# Substitutions in a minibinder against an NAD(P)H-dependent oxidoreductase

The site on this bacterial NAD(P)H-dependent oxidoreductase posed a problem of mixed chemistry: how to cover aromatic and aliphatic side chains without stranding the charges and backbone groups among them. Binding was never measured; all structures and outcomes were computed.

Target: MKKILVFSTSNSKNSINQKFAKYVANLIPNIKTTLLDINDFEMPIYSIDRENTYGIHPLAHDFKKNVKGHDALIISLAEHNGAYTAAFKNIFDWISRINDGSIWYDKPILLLSTSPGPRGAKTVLNTAKVTFGLMSKGEVTPFSLPEFNKNFDTNTGITDTLLKNELDKCITNFTNSI

Starting binder: MLTPEERQARAARRLARYLREHGLTGYSPRSVLSIAYALTELAAERGRSLDDDDDERVYPDDDLREVLRR

Modelled complex:
Amino acid sequence: MKKILVFSTSNSKNSINQKFAKYVANLIPNIKTTLLDINDFEMPIYSIDRENTYGIHPLAHDFKKNVKGHDALIISLAEHNGAYTAAFKNIFDWISRINDGSIWYDKPILLLSTSPGPRGAKTVLNTAKVTFGLMSKGEVTPFSLPEFNKNFDTNTGITDTLLKNELDKCITNFTNSI
Amino acid sequence: MLTPEERQARAARRLARYLREHGLTGYSPRSVLSIAYALTELAAERGRSLDDDDDERVYPDDDLREVLRR
């Protein structure tokens, strides 16, 4: 049974990105899901001075070990000011210093984003698609859900038929890449 | 001489032992790692040795209280 690591890049306890990531993971049959909370990996802001004096933060090693222990990733990106959340960017910066393999160990990634607005966090999604594609050989399958409150119902999932069909295609591509 | 990562591992073990011996439960393994890293930083800021090999030394109470207070 394939193991998938699932997390949102939002550090809010009531994150729409967490809800969306859980929903998408539940659509995939015959997998074991690990839901990871990035709030468990709060670290001081990365600096080379911290690394040189105190070492790579042990929570960075823990995070990257979780990536290594799974076959694929589902990541739902929140967008803060057109960019990654500070919480996620800090984790990303810390784990990028670990030299035991590429940042995502070349694992396939279903790369999601959503927001309440019409852009669906597409700016950060496009940034991450490019960056992750350059840093890792695993296939990156992107999908953005605009207007989360309009297009997502807690009980039935995505309410727009065209968006659901596009997500289903993304899920098929992602599962074929595992 | 310890590498920085070996020093962090030792700090985490010392903190875990201290918490256990004082009946301070409720700290997850990840919390212990985070608190130990913060204690190491605070010790350095206050001019304390990071290479102290005294495993029986009690943490300075004010440092632990400061880190736990956040």

Each step modified the baseline, the best design up to that point.

## Step 1: Y37→H/E41→V

Binder Y37 touched target P44, Y54, H57 and P58 and hydrogen-bonded to the G55 backbone; binder E41 paired with target R50 and contacted Y54. With these substitutions, the binder was predicted to underperform the baseline. No reliable pose emerged, perhaps because ring surface and a salt bridge were removed together.

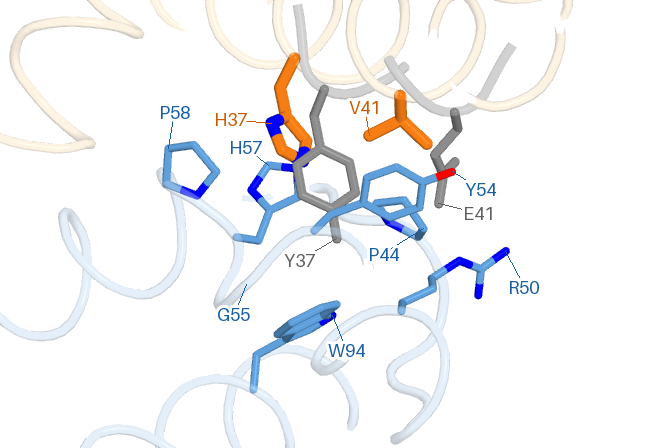
Y37→H/E41→V near target P44, R50 and Y54, with old side chains gray, new ones orange and target residues blue. In every panel, a dashed line is a polar contact in that particular model; the description keeps to bonds found in a majority of the models.

## Step 2: R30→M/Y37→W

Binder R30 formed salt bridges with target D40 and D62 and touched F41 and L59; binder Y37 lay against target P44, Y54, H57 and P58. The modelled variant bound less readily. Its placement was uncertain. Methionine cannot pair with aspartates, but neither substitution was isolated.

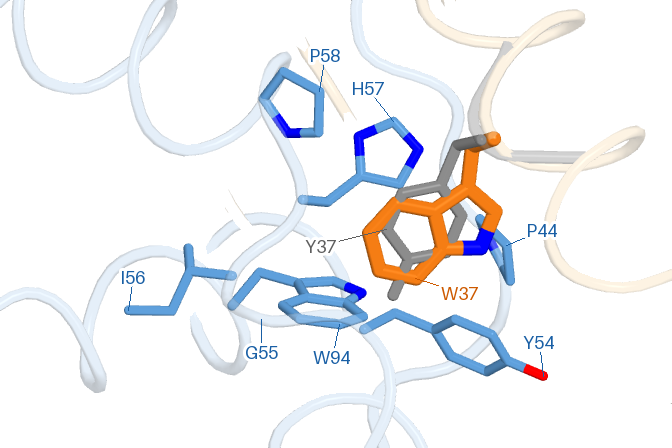
Y37→W beside target P44, Y54, H57 and W94.

## Step 3: Y37→W/T40→M/S49→D

Binder Y37 and T40 both touched target Y54, while loop residue S49 had no lasting contact. Adding these substitutions was predicted to make binding much tighter, and all were carried forward.

W37 gave up tyrosine's hydrogen bond but kept its packing partners and reached target W94. M40 rested on target Y54, and D49 stayed free. Greater nonpolar coverage may have helped, though credit could not be divided. Tryptophan's presence here cast suspicion on R30→M in step 2.

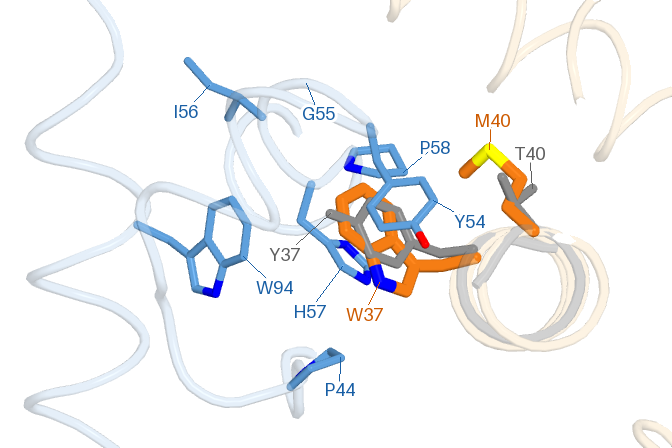
Y37→W/T40→M with target Y54, H57, P58 and W94.

## Step 4: P4→H/R30→F/M40→I

Binder P4 touched target Y54 and G55, R30 bridged target D40 and D62, and M40 covered target Y54. This combination was expected to fall far short of the baseline. It could not be placed confidently. Loss of the arginine's charge was again a plausible, unisolated cause.

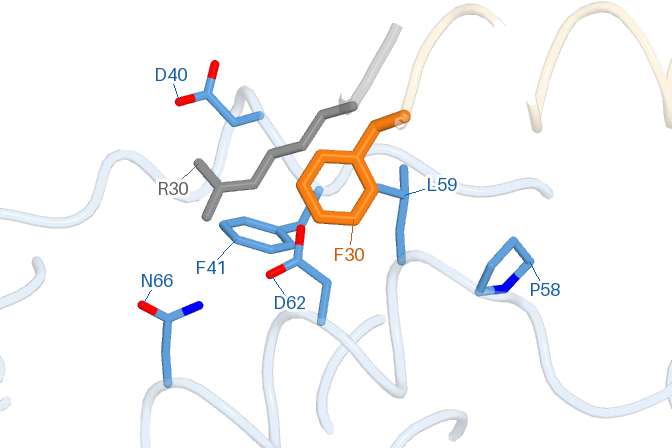
R30→F laid onto the earlier pose, near target D40, F41 and D62.

## Step 5: R7→Q/M40→L/A44→R

Binder R7 hydrogen-bonded to the target T53 backbone, while M40 and A44 lay against target Y54. The variant was predicted to bind far less readily. No dependable pose was found; a long, charged arginine may have fitted poorly where alanine met the ring.

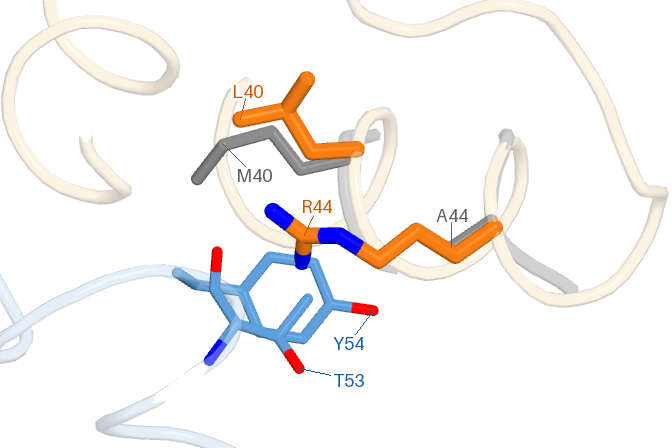
A44→R/M40→L overlaid on the earlier pose, beside target T53 and Y54.

## Step 6: Q8→N/L50→F

Binder Q8 hydrogen-bonded to the backbone of target Y54 and I56, and binder L50 touched target Y54. Together the substitutions were expected to weaken binding. N8 kept the Y54 bond and touched P58, but apparently was too short to hold I56. F50 made no stable contact, and binder R7 lost its backbone bond.

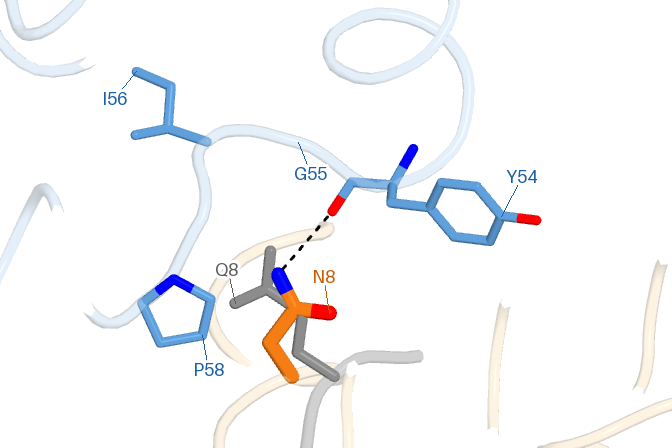
Q8→N beside target Y54, I56 and P58.

## Step 7: L33→R

Binder L33 rested on target P58 and L59. With arginine, the binder was predicted to trail the baseline. R33 kept P58, left L59 and paired with target D62, which binder R30 lost along with F41. The new salt bridge thus seemed merely to replace an existing one, at a cost in packing.

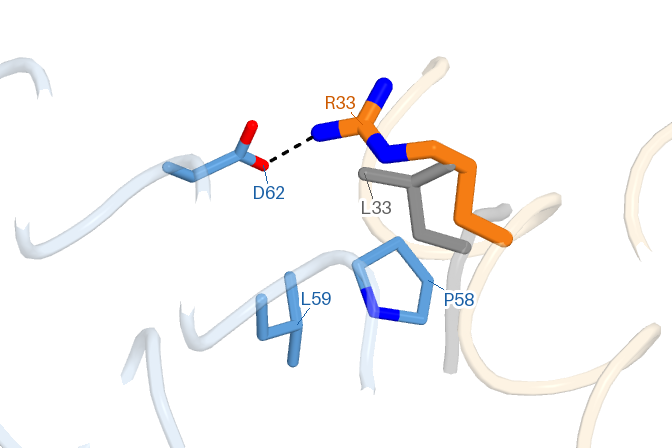
L33→R with target P58, L59 and D62.

## Step 8: A44→V/D53→P

Binder A44 touched target Y54; binder D53, in a loop, had no persistent partner. The modelled variant bound more readily and became the baseline. V44 still met target Y54, P53 stayed free, and binder P4 lost its Y54 contact. Valine may have covered the ring better, or proline may have stiffened the loop.

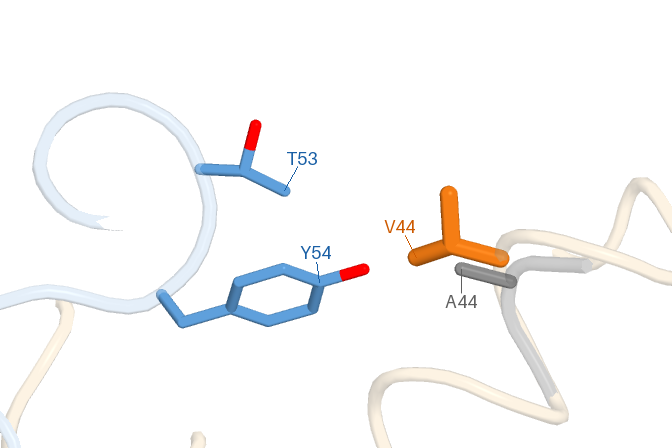
A44→V next to target T53 and Y54.

## Step 9: S34→V

Binder S34 only grazed target E42 and L59. Valine was predicted to tighten binding and was retained. It packed against target L59, probably giving that leucine a better nonpolar partner than serine. Nearby, binder R30 exchanged its salt bridge to target D40 for a backbone hydrogen bond and left F41.

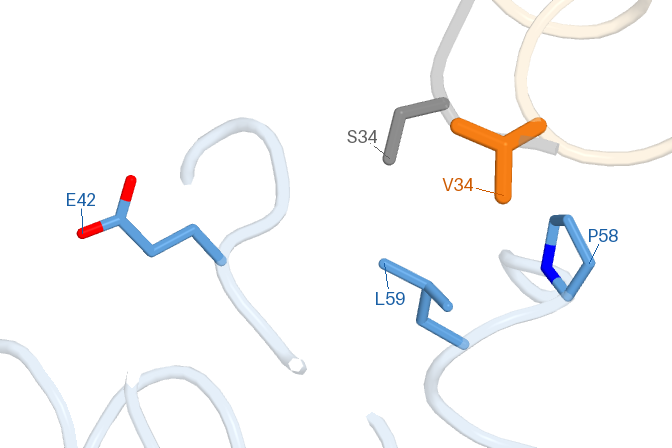
S34→V near target E42, P58 and L59.

## Step 10: P4→V/Q8→T

Binder P4 touched target G55, while Q8 contacted Y54 and bonded to the target backbone at Y54 and I56. The pair was expected to leave the binder far behind the baseline. V4 kept the G55 contact, but T8 scarcely reached Y54 and made neither bond. As in step 6, glutamine's length appeared to matter.

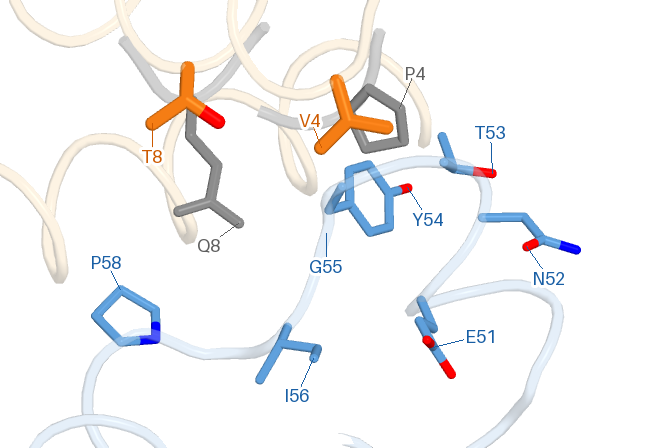
P4→V/Q8→T along target Y54, G55 and I56.

## Step 11: A38→S

Binder A38 had no consistent contact with the target. The variant was predicted to bind about as before, and the baseline stood. Serine also found no partner, as expected for a small change outside the interface.

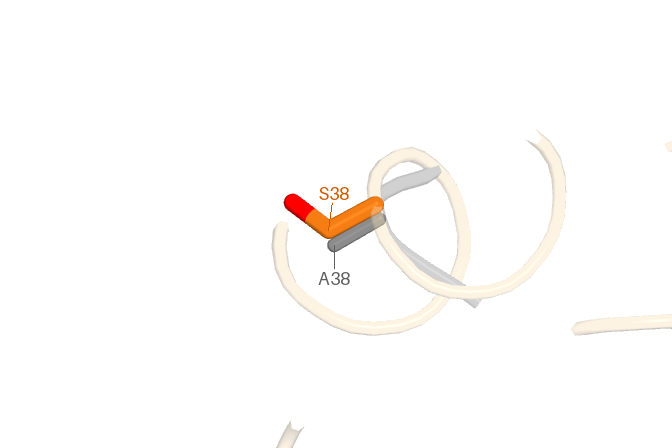
A38→S, with no target residue close enough to draw.

## Step 12: E41→D

Binder E41 paired with target R50 and lay against Y54. Aspartate was predicted to make binding much weaker. D41 preserved both interactions and added a hydrogen bond to Y54, so the contacts did not explain the loss. The shorter side chain may have strained the geometry, and aspartate generally suits helices less well.

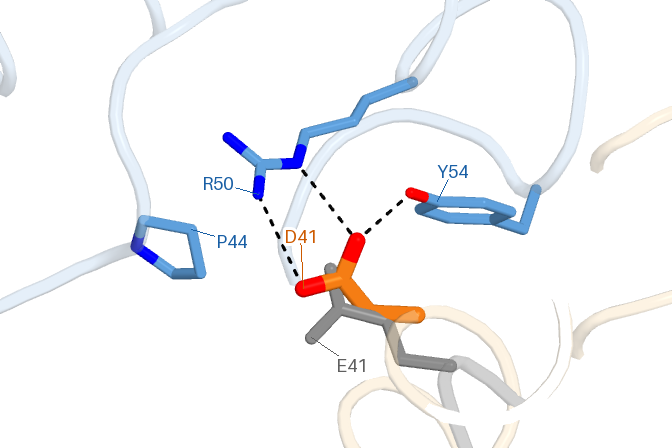
E41→D with target P44, R50 and Y54.

## Step 13: P4→Y/V34→I/E41→D

Binder P4 touched target G55, V34 touched target L59, and E41 engaged target R50 and Y54. This variant was expected to underperform the baseline by a wide margin. Y4 added target Y54 and I34 added P58, while binder Q8 lost its I56 bond. D41 behaved as in step 12 and could alone have accounted for the decline.

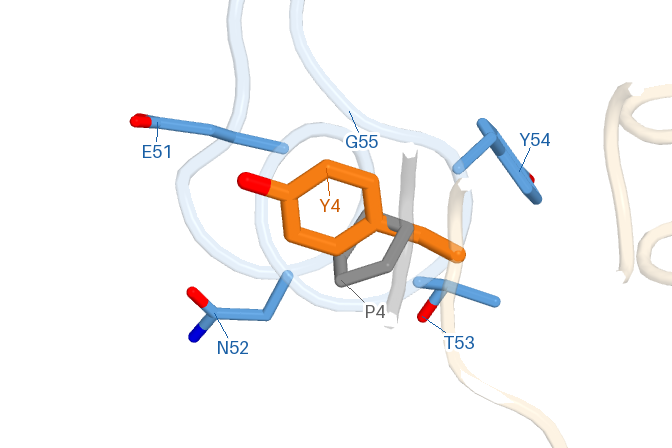
P4→Y near target T53, Y54 and G55.

## Step 14: R7→Y/L50→H

Binder R7 bonded to the target T53 backbone, and L50 lay against target Y54. The modelled variant bound far less readily. Its pose was unresolved; either ring might have been a poor substitute for the flexible side chain it replaced.

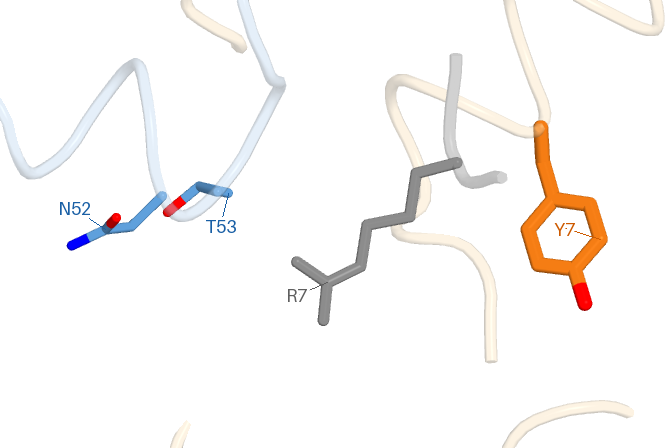
R7→Y superimposed on the earlier pose, near target N52 and T53.

## Step 15: W37→I

Binder W37 spanned target Y54, G55, H57 and W94. Isoleucine was expected to weaken binding greatly. No credible pose remained, suggesting that hydrophobicity alone was insufficient and that this surface called for a broad ring.

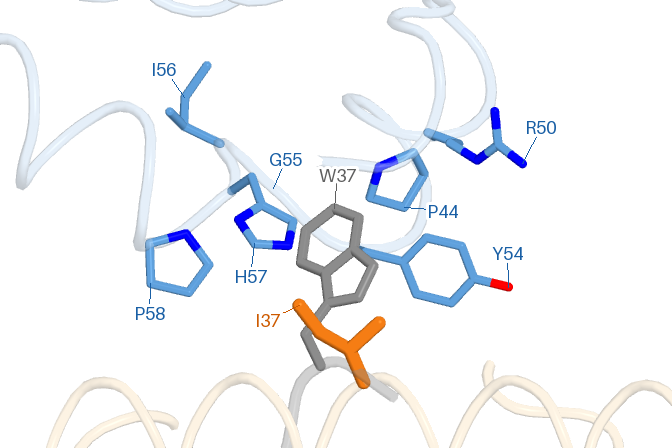
W37→I laid onto the earlier pose, among target P44, Y54 and H57.

## Step 16: L33→Y

Binder L33 now touched only target P58. With tyrosine, the binder was predicted to fall below the baseline. Y33 kept that contact, but binder R30 lost its bond to the target D40 backbone. As in step 7, a larger residue here seemed to disturb R30.

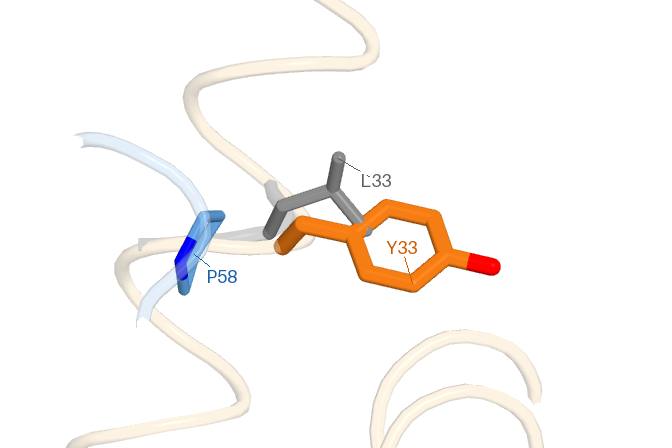
L33→Y against target P58.

## Step 17: L50→R

Binder L50 rested on target Y54. The arginine variant was predicted to bind much less readily. It had no trustworthy pose. Together with the phenylalanine and histidine variants, this suggested that leucine's compact, nonpolar shape suited the contact.

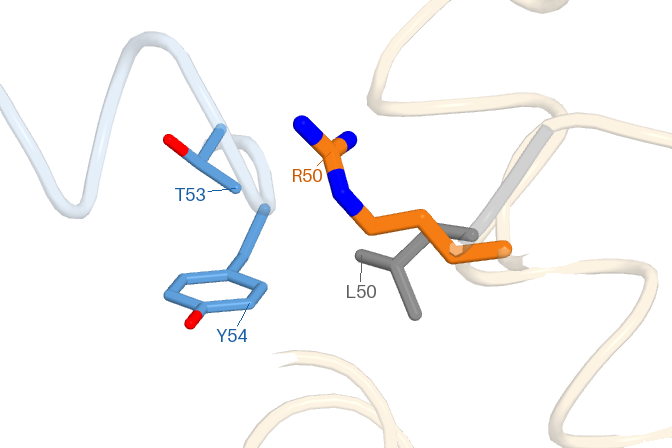
Binder L50→R beside target T53 and Y54.

## What the target favors

The best design came from step 9 and carried S34→V/Y37→W/T40→M/A44→V/S49→D/D53→P. It had a confidently modelled interface and was predicted to bind far better than the starting binder.

Final binder: MLTPEERQARAARRLARYLREHGLTGYSPRSVLVIAWALMELAVERGRDLDDPDDERVYPDDDLREVLRR

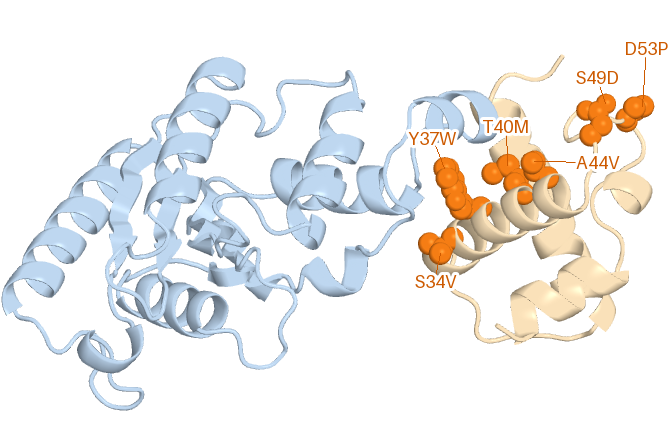
The final complex, with target pale blue, binder pale orange and side chains differing from the start as orange spheres.

The predictions favored surrounding target Y54, with a broad aromatic at binder position 37 and nonpolar M40, V44 and L50 alongside. Target P58 and L59 were best met by modest aliphatic side chains, binder L33 and V34.

Polar contacts appeared to need reach: binder E41 to target R50, Q8 to the target Y54 and I56 backbone, R7 to the target T53 backbone, and R30 to target D62 and the D40 backbone. Of these, only position 41 was tested alone.

The predictions argued against shortening binder residues 8 or 41, enlarging 33, removing the ring at 37 or placing arginine at 50. Less certainly, they disfavored losing the charge at 30. An added salt bridge or hydrogen bond did not by itself improve predicted binding.